Changing a nanobody against TsaE, round by round

The target was the tRNA threonylcarbamoyladenosine biosynthesis protein TsaE from Actinomycetota, possibly just one domain of it.

Target sequence: MHLEILSESPGMTIELGKNFSKILTGGDIIIFSGELGGGKTTFISGLAGGLGVRENLSSPSFTILNQYQAGKLKLVHIDFYRLDGIDEFDNIGLDDHIYDSSSVICIEWGEKIQEYIKKDYLNICFNYIIEDGDSINKRIITFNSSNSYWDKKLAKLKKVLARVDIKYI

Starting nanobody, numbered sequentially along the chain: EVQLVESGGGLVQAGGSLRLSCVASGITVRYRTMAWYRQPPGNERDWVATINTGGTFYADSVKGRFTVSRDNAKNTLYLQMNSLEPEDTATYYCWDTSYRIWGQGTLVTVSS

This is the structural model for those sequences.
Amino acid sequence: MHLEILSESPGMTIELGKNFSKILTGGDIIIFSGELGGGKTTFISGLAGGLGVRENLSSPSFTILNQYQAGKLKLVHIDFYRLDGIDEFDNIGLDDHIYDSSSVICIEWGEKIQEYIKKDYLNICFNYIIEDGDSINKRIITFNSSNSYWDKKLAKLKKVLARVDIKYI
Amino acid sequence: EVQLVESGGGLVQAGGSLRLSCVASGITVRYRTMAWYRQPPGNERDWVATINTGGTFYADSVKGRFTVSRDNAKNTLYLQMNSLEPEDTATYYCWDTSYRIWGQGTLVTVSS
Repeated sequence: MHLEILSESPGMTIELGKNFSKILTGGDIIIFSGELGGGKTTFISGLAGGLGVRENLSSPSFTILNQYQAGKLKLVHIDFYRLDGIDEFDNIGLDDHIYDSSSVICIEWGEKIQEYIKKDYLNICFNYIIEDGDSINKRIITFNSSNSYWDKKLAKLKKVLARVDIKYI
Repeated sequence: EVQLVESGGGLVQAGGSLRLSCVASGITVRYRTMAWYRQPPGNERDWVATINTGGTFYADSVKGRFTVSRDNAKNTLYLQMNSLEPEDTATYYCWDTSYRIWGQGTLVTVSS
């Protein structure tokens, strides 16, 4: 399944993340890809707020992994931007988080290690829009699934987005 | 000017194979989010496959039969279509997410 959403502003990207959190359950894995400064951390901060995380969320580009309590769930936020993949996979104990049924896992630049993830995951990709006069604040956010688990969850997301009048193609 | 030009469509028997090409100009295909869509006769455009920096993704109806790829040196996006079925009959379009542009399309006809 594939969804494509035009986000008009950083505020809309936050609201999209918040609404996306409504379909999340423990054990869910999301791989965030796309351009630097494209809105990945902004979206994840909205997602964190929707899960009930009260801390200010920042990209863990230097710390690599941050954990947040979200009620009964744990939000694990990982950023592979500065890492070259597999050797760092074992160093951060990613397997322990992936197989924790109470964790929601958000991985920025996660394409670097996705072949070692043995569970179904969702890809969310961030792109700038080009050739629009006010495009500096706009993003194209795509939701991509090739598995039945996430296809079902994305069908639920379509219903959530319809209730808040967020358009998709 | 940014353009996408599809080619490689044609008539093929069921079980056959085709490779579609999408040649880009005015942009480079490297690292871009690009997709293939198809429009069956008398129907709306349906998503087929996406390539982005996170990998490749496929509609359930084509998974295991179709492969999207790119050649950065030729600035070209490909769709390899194997085990073609009559239901795959459509005009196939290349799409660039950031520029929000379509190619002109290439017709694929699969006969039984």

All structures and binding outcomes here were computed, and none was measured.

Round 1 made F57Y, Y58D and R100G in the nanobody. Phe57 had rested against the target's Asn123 and Asn144, the backbone of Tyr58 had hydrogen-bonded to Ser146, and Arg100 had formed a salt bridge with Glu4 while touching Ile129 and Ile140. Predicted affinity fell sharply. The nanobody docked differently, with Tyr57 against the target's Tyr81 and Trp109. Disturbing CDR2 and CDR3 together probably removed too much support for the original pose. The starting design remained the parent, the best so far and the basis for the next round.

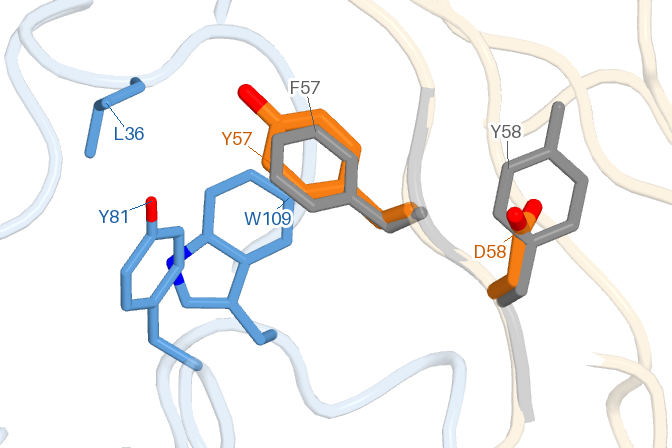
F57Y and Y58D near the target's Leu36, Tyr81 and Trp109, parent overlaid on variant, with old side chains gray, new ones orange and target residues blue. In every panel, a dashed line is a polar contact in that particular model; some don't hold up in repeat predictions, and the text doesn't count them.

Round 2 combined G55M in CDR2 with Y99T in CDR3. Gly55 had only grazed the target's Gln114, and Tyr99 had lain against Ile130. Predicted affinity rose, and this became the parent. Met55 reached the target's Ile31, Glu111, Gln114, Tyr121 and Asn123, while Thr99 stayed on Ile130. The nanobody's Thr50 gained a hydrogen bond to His2, and Thr53 lost one to the Gly34 backbone. A flexible, nonpolar side chain filling space that glycine left empty is the likeliest explanation, though G55M was not tested alone.

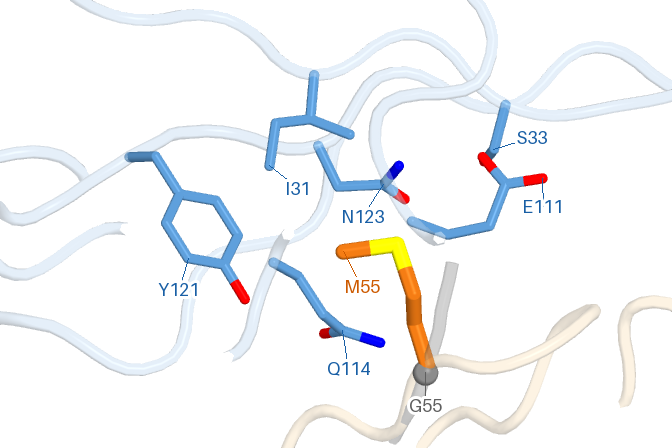
G55M with the target's Ile31, Glu111, Gln114, Tyr121 and Asn123.

Round 3 tried R32F, G54S and R100M. In this parent both arginines made only light contact, Arg32 with the target's Ile130 and Arg100 with Leu6 and Ile140, while the Gly54 backbone hydrogen-bonded to Gln114. The variant was expected to be a much weaker binder. Its pose changed, leaving Ser54 without a steady partner, Phe32 brushing the target's Asn127, and Met100 over at Asn123 and Asn144. Losing positive charge or crowding position 54 could each have contributed.

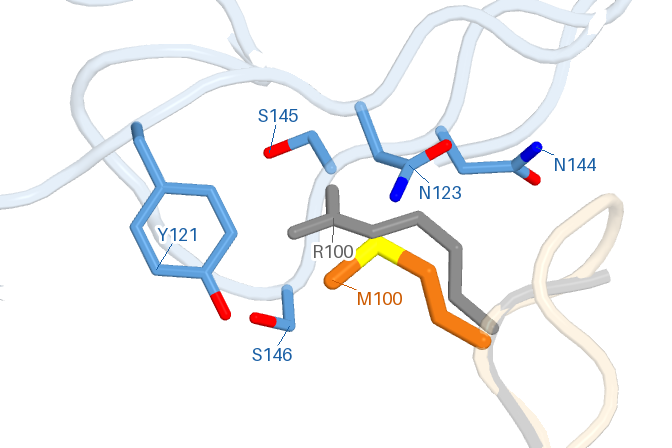
R100M near the target's Asn123 and Asn144, with parent and variant overlaid.

Round 4 brought N52K, T53V and S98T. Asn52 had hydrogen-bonded to the target's Asn123 and touched Cys125, and Thr53 had skimmed Glu111. Ser98 had sat against Ile130, hydrogen-bonding to its backbone and that of Tyr128. By the model, the result was far less likely to bind, and no reliable pose emerged. Long, charged lysine and branched threonine may have fitted poorly where short polar residues had made close hydrogen bonds.

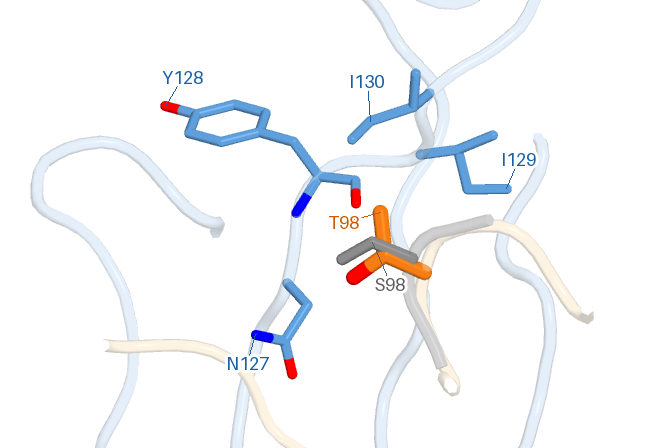
S98T overlaid on the parent's pose beside the target's Tyr128, Ile129 and Ile130.

In round 5 the changes were F57N and T99V. Phe57 had covered the target's Asn123, Asn144 and Ser145, and Thr99 had touched Ile130. Predicted affinity decreased steeply, and the model could not place the nanobody with confidence. Valine is close to threonine in shape, so losing the broad ring at 57 seems the more probable cause.

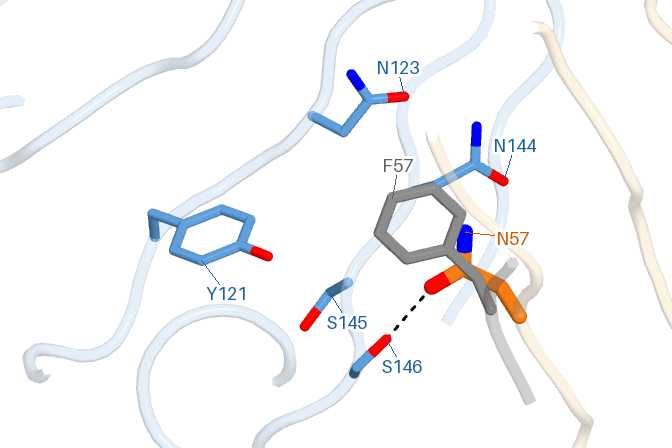
F57N with the target's Tyr121, Asn123, Asn144 and Ser145.

Round 6 changed the same residues, with the same starting contacts, through F57P and T99L. The pair was predicted to be harmful. Leu99 kept the target's Ile130, but Pro57 reached only Asn144, and the nanobody's Thr50 and Asn52 lost their hydrogen bonds to His2 and Asn123. New contacts from its Thr33, Trp47 and Asp60 evidently did not compensate. Proline probably covered too little of the surface.

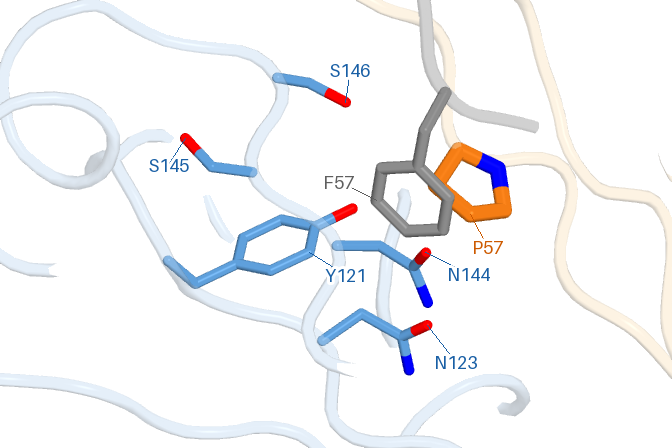
F57P with the target's Asn123, Asn144 and Ser145.

Round 7 introduced G54V, Y58S and T97S. The backbones of Gly54 and Tyr58 had hydrogen-bonded to the target's Gln114 and Ser146, respectively, and Thr97 had leaned on Ile140. Predicted affinity dropped a long way, with no dependable pose to inspect. Valine may have restricted a loop shape that glycine allowed, and serine at 97 lacked a methyl group suited to the target's isoleucine.

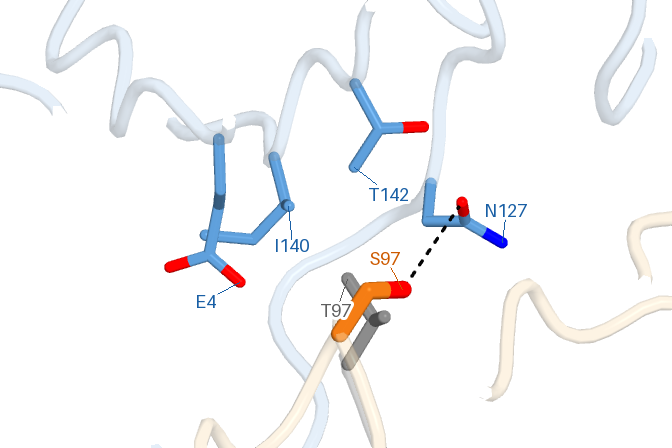
T97S with the target's Asn127, Ile140 and Thr142.

Round 8 made V29I, T33S and T99F. Val29 had no steady target contact, Thr33 had hydrogen-bonded to the target's Asn127, and Thr99 had touched Ile130. This design was expected to be a stronger binder and became the parent. Ile29 still had no steady partner, Ser33 only brushed Cys125 and Asn127, and Phe99 lay on Ile130. The nanobody's Thr97 and Lys63 gained packing with Asn127 and Ser146, while its Gly54 and Trp95 lost hydrogen bonds to Gln114 and Glu4. A ring may have covered Ile130 better, but the contacts do not clearly explain the gain.

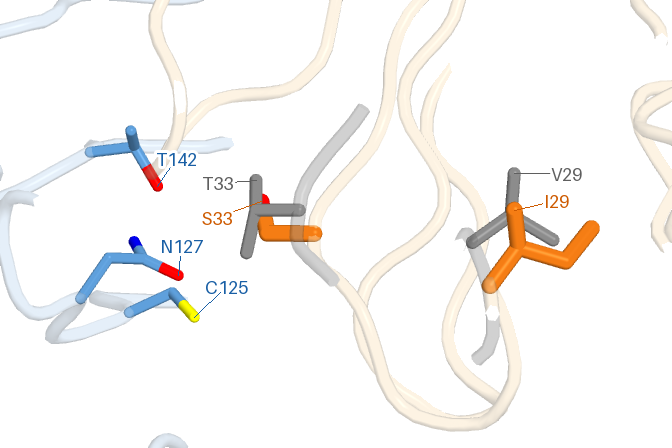
T33S and V29I with the target's Cys125, Asn127 and Thr142.

Round 9 paired F57W with Y58E. Phe57 by now spanned the target's Tyr121, Asn123, Asn144 and Ser145, and Tyr58 still had its backbone bond to Ser146. The changes were predicted to be very harmful. Glu58 preserved that bond, but Trp57 no longer reached Tyr121, and the nanobody's Asn52 lost its bond to Asn123, although Trp95 regained Glu4. The larger ring may have displaced its neighbours, or the new negative charge may have been unwelcome.

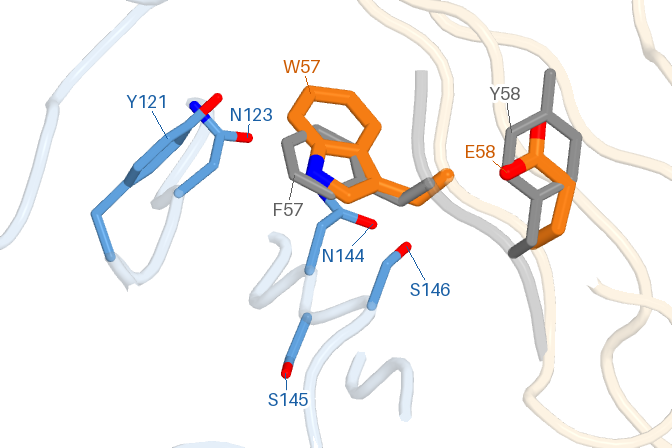
F57W and Y58E with the target's Tyr121, Asn123, Asn144 and Ser146.

Round 10 tested T50H and F57H. Thr50 had been in faint contact with the target's His2 and Asn144, next to the patch under Phe57. Predicted affinity fell heavily. Yet His50 hydrogen-bonded to Asn144, His57 did so to Asn123, and the nanobody's Gly54 and Trp95 recovered their bonds. Position 57 gave up Tyr121 and Ser145, and Thr97 gave up Asn127. Hydrogen bonds must repay the cost of shedding water, so they may have been a poor exchange for that packing.

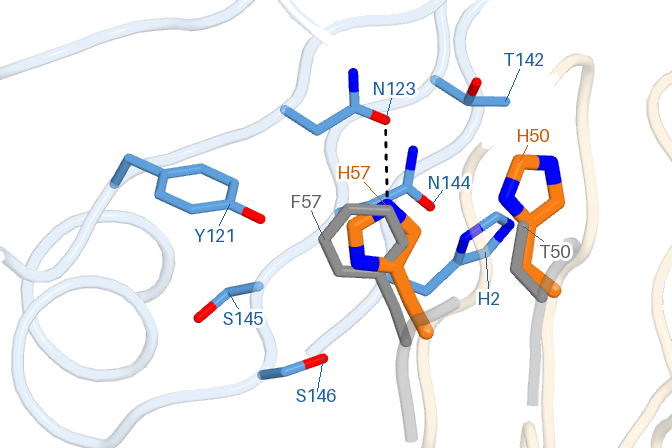
T50H and F57H with the target's His2, Tyr121, Asn123 and Asn144.

Round 11 made T53P and F99Y. Thr53 had no steady contact in this parent, and Phe99 had rested on the target's Ile130. Predicted affinity increased, and both changes were carried forward. Pro53 lightly touched Glu111, Tyr99 stayed on Ile130, and the nanobody's Ser33 now hydrogen-bonded to Asn127. Proline may have stiffened CDR2 in a useful shape, though its effect cannot be separated from the return of tyrosine.

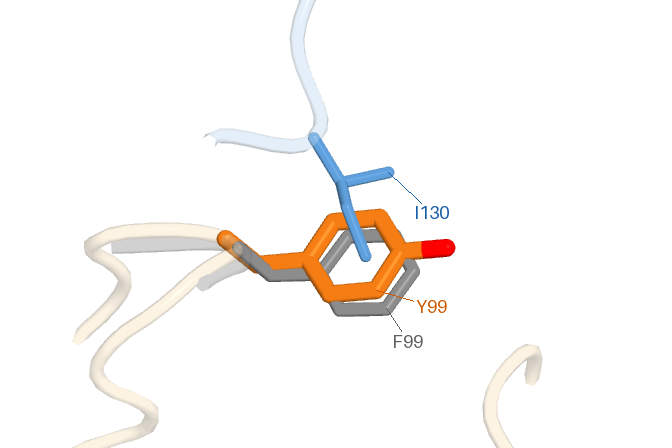
F99Y beside the target's Ile130.

Round 12 tried S33N and Y99L, replacing the serine bonded to the target's Asn127 and the ring on Ile130. The model rated this variant much less likely to bind. Both new residues kept those partners, but the nanobody's Asn52 lost Asn123 and Cys125. The bulkier Asn33 may have nudged CDR2 out of place, so a change can keep its own contact and still cost a neighbour's.

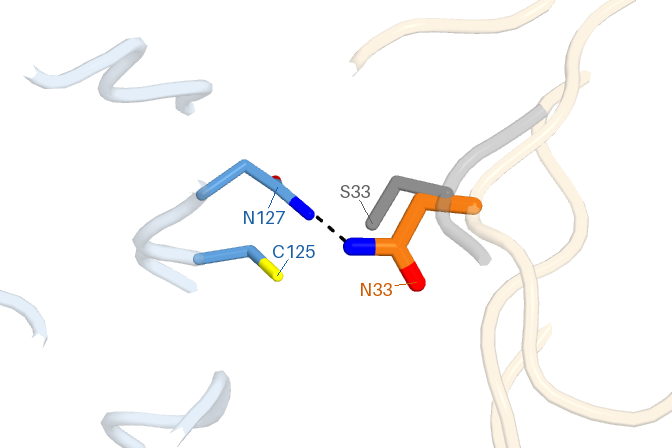
S33N with the target's Cys125 and Asn127.

Round 13 combined G54Y and Y58A. Gly54 had just grazed the target's Glu111 and Gln114, and Tyr58 had bonded to Ser146 through its backbone. A far weaker binder was predicted. Ala58 kept the bond, and Tyr54 found the target's Ser33, Gly34, Glu111 and Cys125. However, the nanobody's Asn52 lost Asn123 and Cys125, and Phe57 lost Tyr121. The added ring plausibly levered the loop away from its existing partners.

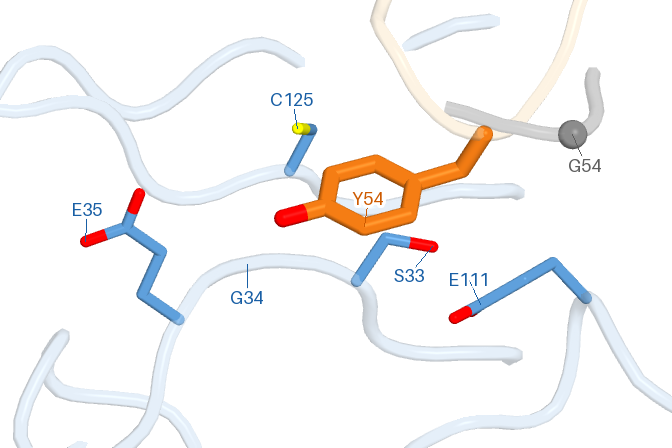
G54Y with the target's Ser33, Gly34, Glu111 and Cys125.

Round 14 brought Y58H, S98G and R100K. Tyr58 had held the target's Ser146, Ser98 had held Tyr128 and Ile130, and Arg100 had a salt bridge to Glu4 and contact with Ile140. Predicted affinity decreased greatly. His58 kept its backbone bond, but Gly98 retained only the backbone link to Ile130, and Lys100 merely brushed Leu6 and Ile140. CDR1 rearranged, with Arg32 gaining a salt bridge to the target's Glu35. Losing the serine hydroxyl and arginine's broad charged tip probably loosened CDR3.

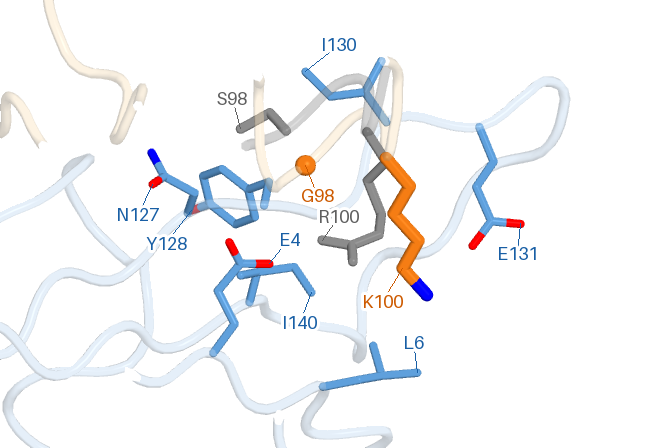
S98G and R100K with the target's Glu4, Tyr128, Ile130 and Ile140.

Round 15 made T56D, Y58N and T97L. Thr56 had skimmed the target's Ser146, to which Tyr58 was bonded, and Thr97 had nestled against Asn127 and Ile140. The set was predicted to be harmful. Asp56 and Asn58 kept the old contacts, but Leu97 moved to the target's Thr142, and the nanobody's Lys63 lost its packing with Ser146. Leucine may have been too long for threonine's niche.

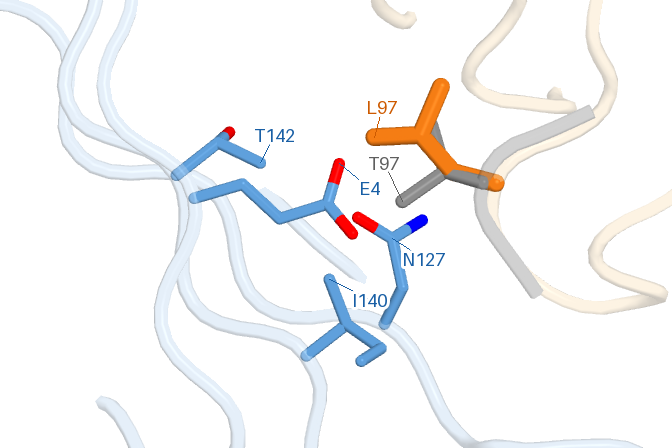
T97L with the target's Asn127, Ile140 and Thr142.

Round 16 tested F57L and Y99F. Phe57 had stretched across the target's Tyr121, Asn123, Asn144 and Ser145, and Tyr99 had covered Ile130. Predicted affinity fell drastically, and the model settled on no trustworthy pose. Since Phe99 had served in an earlier parent, suspicion falls on Leu57, which is nonpolar but lacks a flat face.

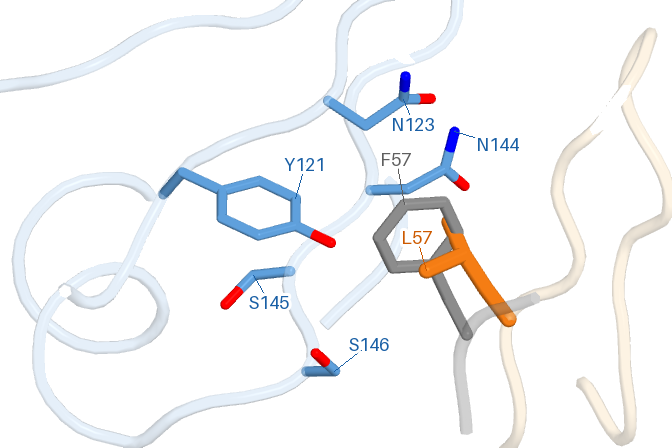
F57L with the target's Tyr121, Asn123, Asn144 and Ser145.

Round 17 paired M55G with S98R. Met55 had lain against the target's Ile31, Glu111 and Asn123, and Ser98 had bonded to Tyr128 and Ile130. The variant was expected to bind much more weakly. Arg98 gained a salt bridge to Glu35 and kept the Ile130 backbone link, but lost the Tyr128 bond. Gly55 had no steady contact, and the nanobody's Asn52, Phe57 and Tyr58 lost Asn123, Tyr121 and Ser146, respectively. Its Asp60 also came near the like-charged Asp151 of the target. This fits the idea that Met55 helped seat CDR2.

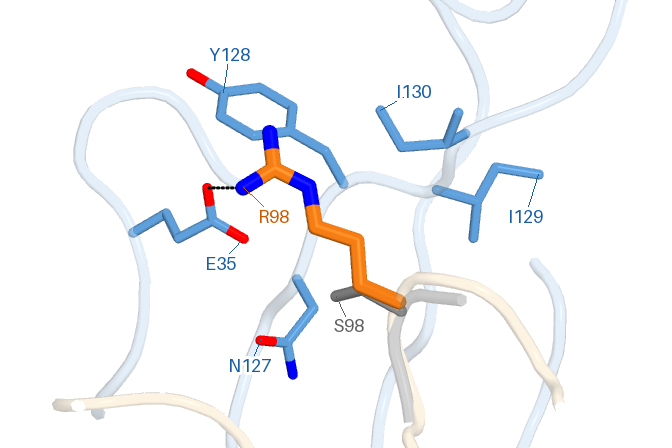
S98R with the target's Glu35, Tyr128, Ile129 and Ile130.

Round 18 made N52R and G54R. Asn52 had engaged the target's Asn123 and Cys125, and Gly54 had sat lightly by Glu111 and Gln114. The model found binding far less likely and gave no convincing pose. Despite the nearby glutamate, there was probably too little room for these long, charged side chains.

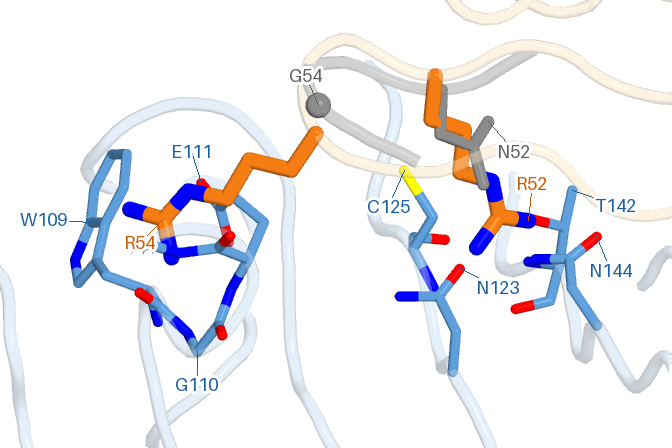
N52R and G54R overlaid on the parent's pose near the target's Glu111, Asn123 and Cys125.

The best design overall came from round 11. It carried V29I, T33S, T53P and G55M, with position 99 back at tyrosine. It was predicted to be a much stronger binder than the start, with a confidently modelled interface.

Final nanobody: EVQLVESGGGLVQAGGSLRLSCVASGITIRYRSMAWYRQPPGNERDWVATINPGMTFYADSVKGRFTVSRDNAKNTLYLQMNSLEPEDTATYYCWDTSYRIWGQGTLVTVSS

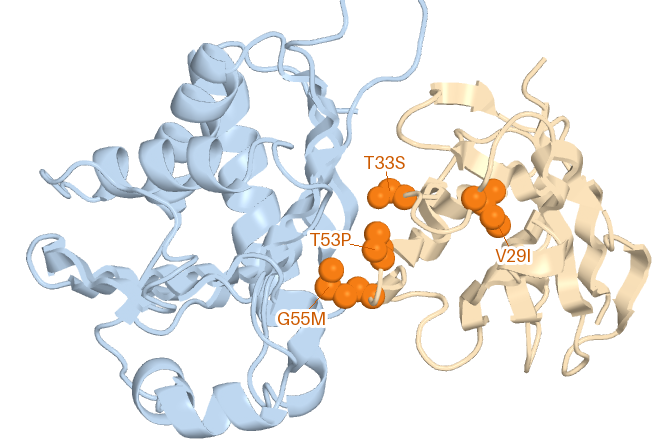
The final complex, with the target pale blue, the nanobody pale orange and side chains that differ from the start as orange spheres.

Against this target, the predictions favored a closely fitted CDR2, though changes always came in groups and single-position preferences are inferences. They favored nonpolar Met55 against the target's Ile31, Glu111 and Asn123, flat Phe57 across Tyr121, Asn123, Asn144 and Ser145, and short, polar Asn52 bonded to Asn123. Proline suited position 53, and glycine was best left at 54. Tyr58 bonded through its backbone, yet every variant replacing it fared worse.

In CDR3, the predictions favored compact Thr97 against the target's Asn127 and Ile140, small Ser98 bonded to the backbone of Tyr128 and Ile130, a ring at 99 over Ile130, and Arg100 paired with Glu4. The nanobody's small Ser33 bonded to Asn127, its Tyr37, Trp47 and Thr50 met His2, and its Lys63 held Ser146. The model argued against bulk at 52 or 54, against any tested substitute for Phe57, and against gaining new hydrogen bonds or salt bridges at the expense of existing packing and the Asn52 bond.